Client: My target is a stress-response A/B barrel domain-containing protein from Filobasidium floriforme: MLPRILTTAAITTTLLRQTIKKMAPVTHIVGFRFKPTVSEEDKQRLIREMVGLGKNCVKEDGKPYILSLTGGPQSSPEKAFATPHDLVFHVLFASAADRDYYLEKDQAHKKFGGETAAKLLDGENGGVVVLDFEHVLEG

My starting binder is a nanobody: QVQLVESGGGLVQAGDSLRLSCAASGRTYGLNYIGWFRQAPGKERERVASIIVIWDVPDYADSVKGRFTISRDNAKRTLYLQMNTLKPEDTAVYYCAATDSLAGRYWGQGTQVTVSS

Co-folded model of the target and the binder:
């Protein structure tokens, strides 16, 4: 009984830690750089569409899953350290699974990428930068 | 860091097809733009076809739409350009190129394509 109890408790503790780790919130930071020929009107359209993903990204049940999506123009006065990206967005997900769904399955995100971002962003000159992290739950 | 090597160029007749390959080696992660460029004698280098990696969306210069197809094989770390219905004005040195997220740019050494009338 003692060896089985210890083995069961160790397995349960390991599974719980893995479950907690998978449930950790994820921040997805993305920077965009426009092609030099993009009009102000098209820049504003991209901004509205990107911000709109916060409501328009839904799972198969029709419910939004992005906890927060904010962003805006690069405005740092520390010019020597700023990247060449014109816009920065902060996207908060409840979990890595939700971030993965956004990147791999979400049709609103896919449409935004293919119909708007790919045409307006300067991919030739580093048009997109991505920084993701799982939130530290202990610390 | 990234090394790009083109192959598949040559001398062909107008109307022929040709397939270019670009083998990538070294540190290939972090690239967000890959594509084919060309430079004809006395002209500036121009984009032919490209892919924004994150959305896997091909984009083509108007002069090659419908005739050229860009594709890639990630397992082989290879980019392809299928060139159909070649014209004398397609004569150029063709370069494979990649860009990372901080605008670092990498070029191959080029492969000559010559299309005779």
């Amino acid at each position: 009984m003692l060896p089985r109890i210890l083995t069961t408790a160790a397995i349960t503790t390991t599974l719980l830690r893995q479950t907690i780790k998978k449930m950790a919130p994820v921040t997805h930071i993305v920077g965009f750089r426009f092609k030099p020929t993009v009009s102000e009107e098209d820049k504003q359209r991209l901004i509205r569409e990107m911000v709109g993903l916060g409501k328009n990204c839904v799972k198969e049940d029709g419910k939004p899953y992005i906890l927060s999506l904010t962003g805006g123009p690069q405005s740092s006065p520390e010019k020597a350290f700023a990247t060449p990206h014109d816009l920065v967005f902060h996207v908060l997900f409840a979990s890595a699974a939700d971030r993965d769904y956004y990147l791999e399955k979400d049709q609103a995100h896919k449409k935004f990428g293919g119909e708007t971002a790919a045409k307006l962003l300067d991919g030739e000159n580093g048009g997109v930068v991505v920084l993701d992290f799982e939130h530290v739950l202990e610390g | 860091q990234v090394q790009l090597v083109e192959s598949g160029g040559g001398l062909v007749q107008a109307g022929d097809s040709l397939r270019l390959s670009c083998a990538a080696s070294g540190r290939t992660y972090g690239l967000n733009y890959i594509g084919w460029f060309r430079q004809a004698p006395g002209k500036e280098r121009e984009r032919v076809a490209s892919i924004i990696v994150i959305w896997d969306v091909p984009d083509y210069a108007d002069s090659v739409k419908g005739r050229f197809t860009i594709s890639r094989d990630n397992a082989k770390r290879t980019l392809y350009l299928q060139m159909n219905t070649l014209k004398p004005e397609d004569t150029a040195v063709y370069y494979c190129a990649a860009t990372d997220s901080l605008a670092g740019r990498y070029w191959g050494q080029g492969t000559q394509v010559t299309v005779s009338s």

Where does it sit?

Consultant: Against the target's helix around Gly113 and Ala117, the loop carrying Glu124, and the strand at Val128. Numbering is sequential along each chain, with no antibody scheme. All structures and outcomes here are computed, not measured.

Client: The first trial combines Asn32Gln, Trp55Glu, Val57Leu and Arg105Gly. On the target, Asn32 hydrogen-bonds to Val128's backbone; Trp55 covers Gly113, Ala117, Leu121 and Val128; Val57 meets Gly114; and Arg105 salt-bridges Glu124. What should I expect?

Consultant: Probably much weaker binding, with no reliable pose. Losing a broad ring and a charge pair could both hurt.

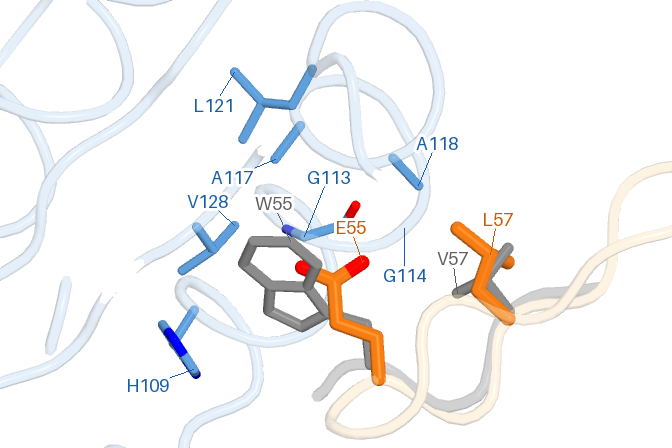
Trp55Glu and Val57Leu overlaid on the earlier pose near target Gly114 and Ala117, with old side chains gray, new ones orange and the target blue. In every panel, a dashed line is a polar contact in that particular model; the text goes by what most predictions agree on, which may be fewer bonds.

Client: Are Tyr33Ala, Asp100Ser, Ser101Asn and Arg105Lys worth it? Tyr33 rests on target Gly123 and Glu124, Asp100 grazes Gly126, Ser101 bonds to Val128's backbone, and Arg105 pairs with Glu124.

Consultant: Probably not; predicted binding falls sharply. No convincing pose emerges, perhaps because alanine cannot cover the target loop.

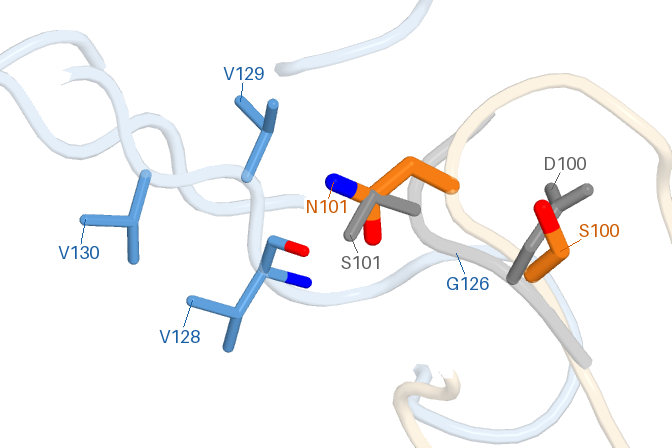
Ser101Asn and Asp100Ser overlaid on the earlier pose near target Gly126 and Val128.

Client: Would Tyr33Leu and Ser101Arg, at those same loop and strand contacts, hold more firmly?

Consultant: No, far less firmly in the prediction, and the placement is uncertain. The ring may be missed, or arginine may crowd the strand.

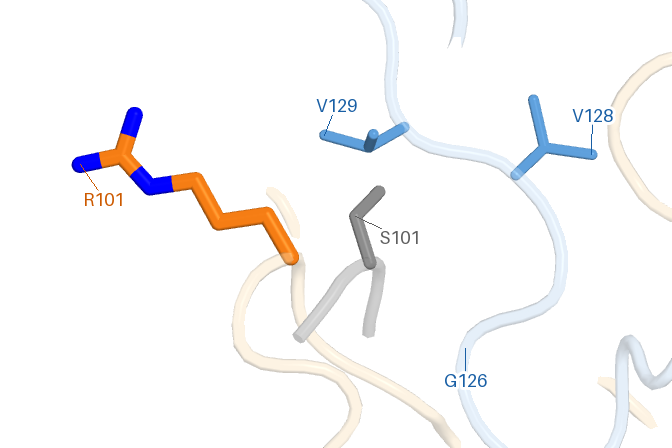
Ser101Arg overlaid on the earlier pose near target Val128 and Val129.

Client: Is Tyr33Trp with Ile54Arg an improvement? Tyr33 lies on the loop, while Ile54 only brushes target Val130.

Consultant: Yes, a predicted improvement, making this the incumbent, the best design so far and the base for further swaps. Trp33 keeps target Gly123 and Glu124, Arg54 hydrogen-bonds to His28, and binder Ser101 and Leu102 reach His85 and Thr83. The wider ring or the new bonds could be responsible.

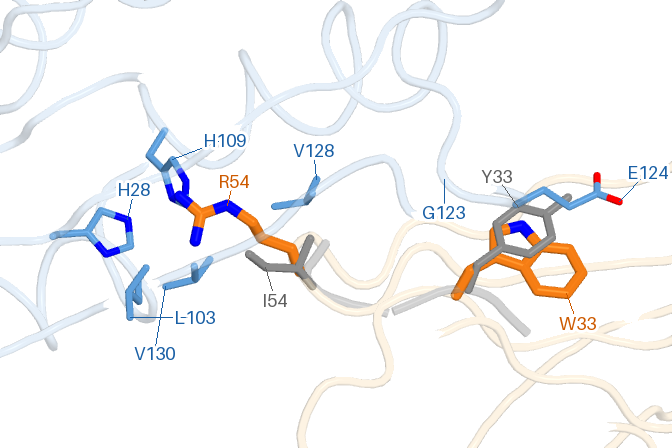
Tyr33Trp and Ile54Arg with target His28, Gly123 and Glu124.

Client: What is expected from Trp33Phe and Asp100Ser? Trp33 covers target Gly123 and Glu124; Asp100 skims Gly126.

Consultant: Probably diminished binding. Both positions keep their partners, but contacts with target His85 and Thr83 disappear. A smaller ring may support the interface less well.

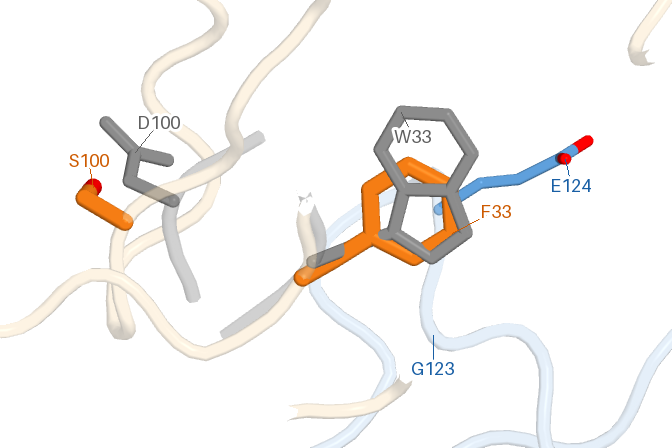
Trp33Phe and Asp100Ser with target Gly123 and Glu124.

Client: Are Val57Ala and Arg105Lys worthwhile? Val57 now touches target Ala118; Arg105 holds Glu124 by both charge and backbone.

Consultant: Probably, yes. A large gain is predicted, and both are kept. Lys105 retains the salt bridge and lies against Glu124, while Ala57 just skims the helix. Binder Asp59 gains a salt bridge to target Lys35, although binder Arg47 brings a like charge nearby and Asn32 loses its backbone bond. Less bulk at 57 may let the nanobody settle differently.

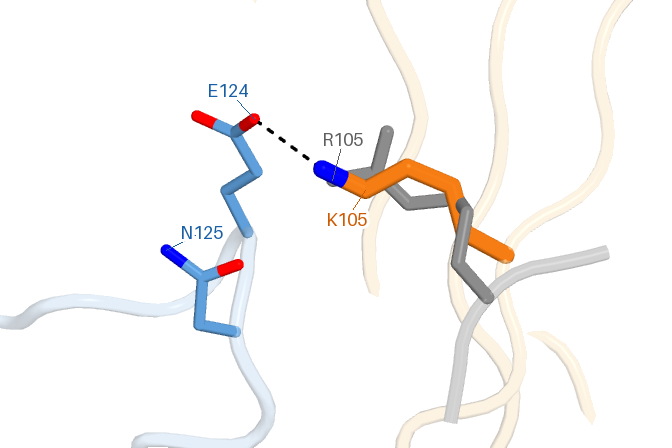
Arg105Lys with target Glu124 and Asn125.

Client: Would Trp55Leu and Lys105Ser tighten the hold? Trp55 now also reaches target Phe32 and hydrogen-bonds to His109; Lys105 pairs with Glu124.

Consultant: No, the modelled hold is far looser, without a dependable pose. Leucine cannot make that hydrogen bond, nor serine the salt bridge, which may explain it.

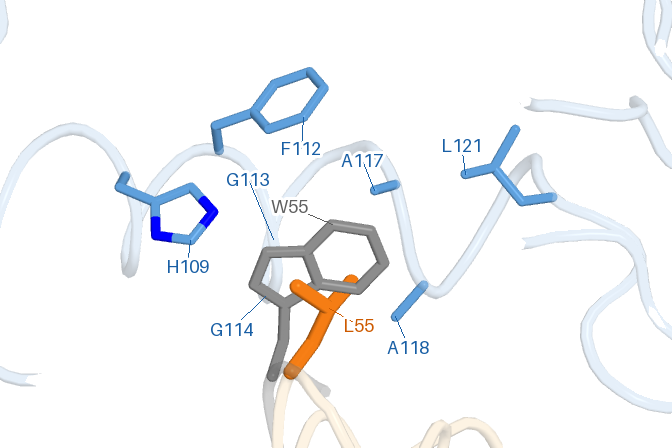
Trp55Leu overlaid on the earlier pose near target His109, Ala117 and Leu121.

Client: Does Pro58Gly beat the incumbent? Pro58 has no lasting target contact.

Consultant: Yes, predicted binding improves, and the swap stays. Gly58's backbone hydrogen-bonds to target Lys119. Removing proline's constraining ring plausibly frees the backbone to make that bond.

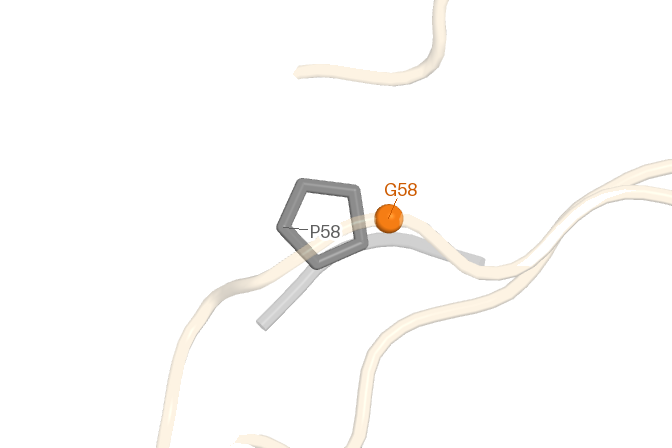
Pro58Gly, with no target residue close enough to draw.

Client: What should Arg54Lys, Trp55Tyr, Ala57Pro and Thr99Ser do? Arg54 and Thr99 bond to the backbones of target Leu103 and Glu124, Trp55 sits between helix and strands, and Ala57 touches Gly114.

Consultant: Probably weaken binding greatly. Tyr55 keeps target Gly113 and Ala117 but loses Phe32, His109, Leu121 and Val128. Lys54 loses its bond and Pro57 its contact, while Ser99 preserves threonine's. Tyrosine's smaller ring is a likely contributor.

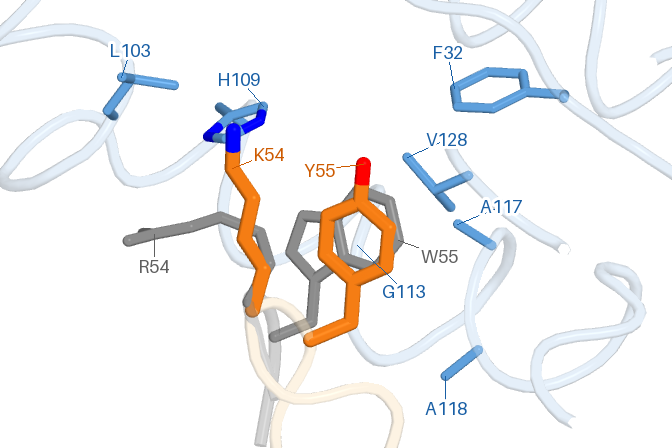
Trp55Tyr and Arg54Lys with target Phe32, Leu103 and Ala117.

Client: Are Tyr29Ser and Ala103Val worth making? Tyr29 has no stable partner, and Ala103 grazes target Gly126.

Consultant: Not for binding; little change is expected, so the incumbent stands. Neither new residue engages the target steadily, which may be why.

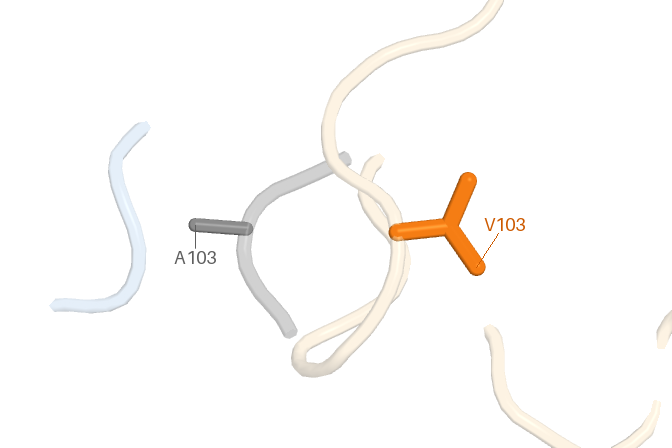
Ala103Val, with the old binder overlaid on the new pose and no target residue near enough to draw.

Client: Would Ile52Leu, Trp55Ser, Ala57Leu and Asp59Trp grip harder? The present residues meet target Gly123, the Leu121 patch, Gly114 and Lys35, respectively.

Consultant: No, a far weaker grip is predicted, with no trustworthy pose. Stripping out the ring and a salt bridge while adding bulk beside the helix offers several possible causes.

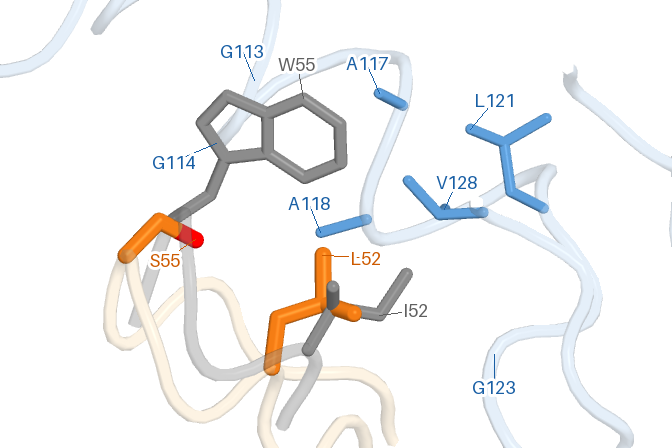
Trp55Ser and Ile52Leu overlaid on the earlier pose near target Leu121 and Gly123.

Client: Is Thr99Val an improvement? Thr99 leans on target Glu124 and bonds to its backbone.

Consultant: No, it is computed to be on par and is not kept. Similarly shaped valine preserves the packing without the hydroxyl, suggesting that bond is dispensable.

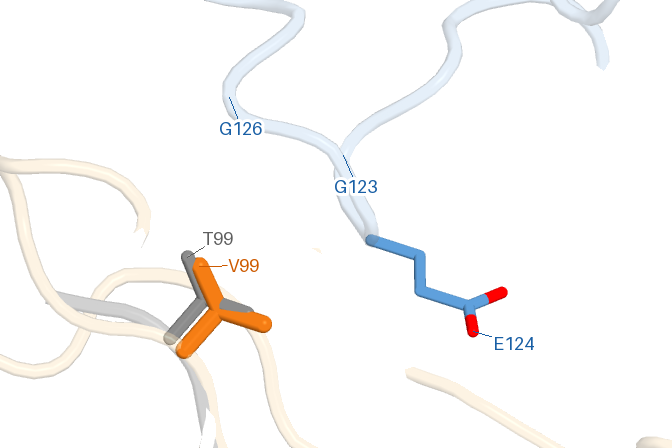
Thr99Val with target Gly123, Glu124 and Gly126.

Client: What is the outlook for Trp55Arg and Lys105Arg? Trp55 fills the patch around target Leu121; Lys105 pairs with Glu124.

Consultant: Probably much poorer binding, and the pose is unresolved. Earlier designs tolerate Arg105, so I suspect the charge introduced at that largely nonpolar patch.

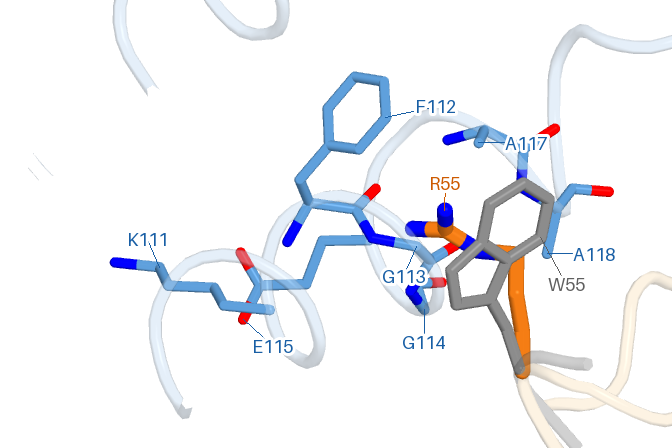
Trp55Arg overlaid on the earlier pose near target Gly113 and Ala117.

Client: Is a trial of Ile34Val, Thr99Val, Ala103Val and Gly104Glu worth it? Thr99 holds target Glu124, Ala103 brushes Gly126, and the others lack steady contacts.

Consultant: Probably, yes. A gain is predicted, and all four carry forward. Val99 rests on target Glu124, Val103 on Asn125 and Gly126, and binder Ile52 reaches Leu121. Neither Val99 nor Val103 helps in its earlier trial, so Val34 or Glu104 may act indirectly; the contacts don't show how.

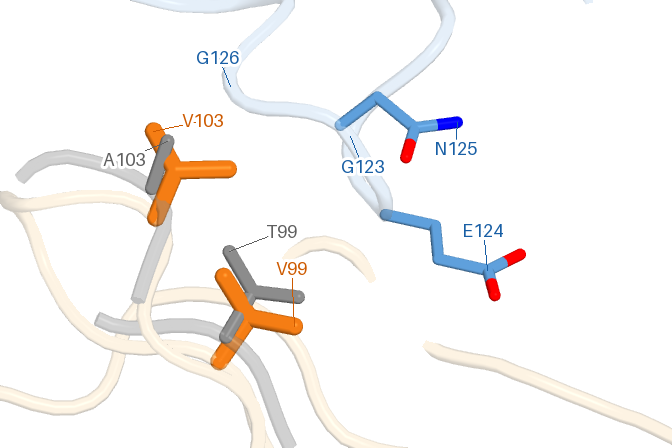
Thr99Val and Ala103Val with target Glu124, Asn125 and Gly126.

Client: Would Ile52Thr and Asp59Met bind more firmly? Ile52 touches target Leu121, Gly123 and Val128; Asp59 pairs with Lys35.

Consultant: No, far less firmly, by prediction. Thr52 scarcely reaches Gly123, Met59 lies against target Lys119 without a salt bridge, and binder Trp55 loses Phe32 and its His109 bond. A new bridge from binder Arg47 to Glu124 apparently cannot compensate.

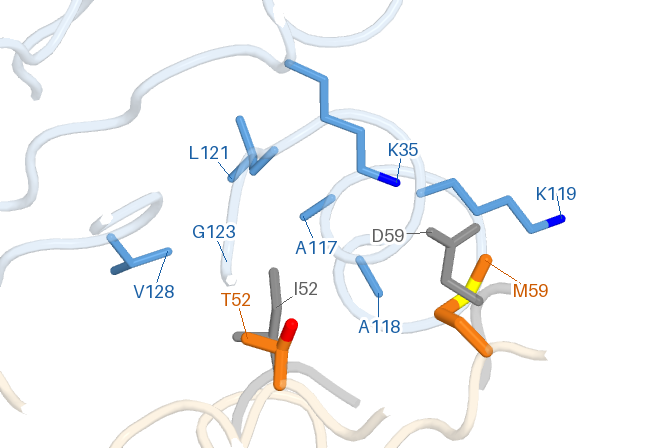
Ile52Thr and Asp59Met with target Lys35, Lys119 and Leu121.

Client: Do Trp33Lys and Ala57His improve on the incumbent? Trp33 covers target Gly123 and Glu124; Ala57 meets Gly114.

Consultant: No, they are a large predicted step backward, with no credible pose. Lysine lacks a flat face for the loop, and histidine may crowd the helix.

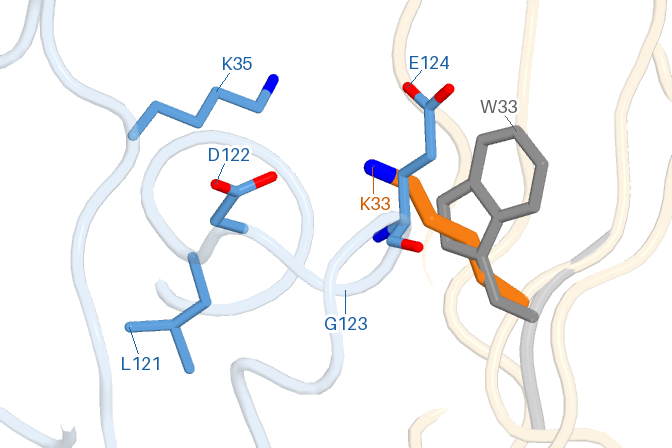
Trp33Lys overlaid on the earlier pose near target Gly123 and Glu124.

Client: What do you expect from Arg54Ile and Gly58Lys? Arg54 rests on target Leu103; Gly58 bonds to Lys119.

Consultant: Probably greatly diminished binding. Ile54 only grazes target Val128 and Val130, Lys58 has no steady partner, and binder Ile52 and Ala57 lose packing. That whole binder loop may sit less snugly.

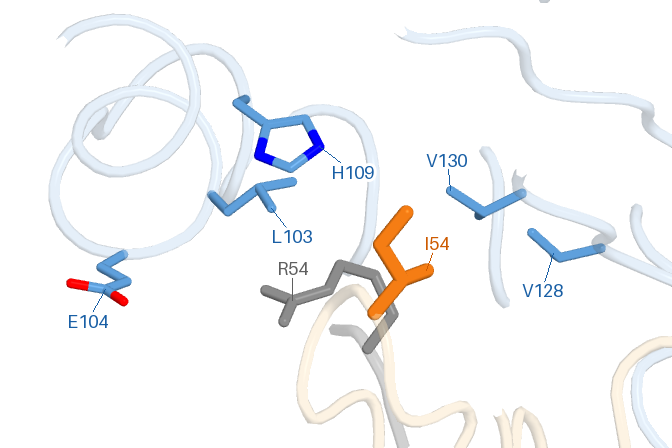
Arg54Ile with target Leu103, Val128 and Val130.

Client: Which design comes out best?

Consultant: The one carrying Tyr33Trp, Ile34Val, Ile54Arg, Val57Ala, Pro58Gly, Thr99Val, Ala103Val, Gly104Glu and Arg105Lys, predicted to bind far better than the start: QVQLVESGGGLVQAGDSLRLSCAASGRTYGLNWVGWFRQAPGKERERVASIIVRWDAGDYADSVKGRFTISRDNAKRTLYLQMNTLKPEDTAVYYCAAVDSLVEKYWGQGTQVTVSS

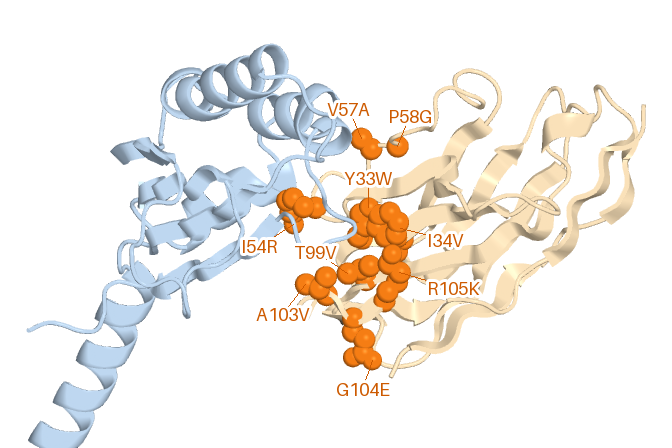
The final complex, target pale blue and binder pale orange, with changed side chains as orange spheres.

Client: What does this target want from a binder?

Consultant: The predictions favor two large aromatics: Trp55 between the target's helix and strands, bonding to His109, and Trp33 on the Gly123 and Glu124 loop. Target glycines expose backbone that suits flat rings. Around these, they favor nonpolar Ile52 against target Leu121, long Arg54 reaching Leu103, small Ala57 and flexible Gly58 beside the helix, and two charge pairs, binder Asp59 with Lys35 and binder Lys105 with Glu124. Position 99 appears to need no hydroxyl.

They argue against shrinking or charging either tryptophan position, adding bulk at 57, or removing those salt bridges. Only Gly58's benefit is isolated by a single swap; the other gains come from combinations.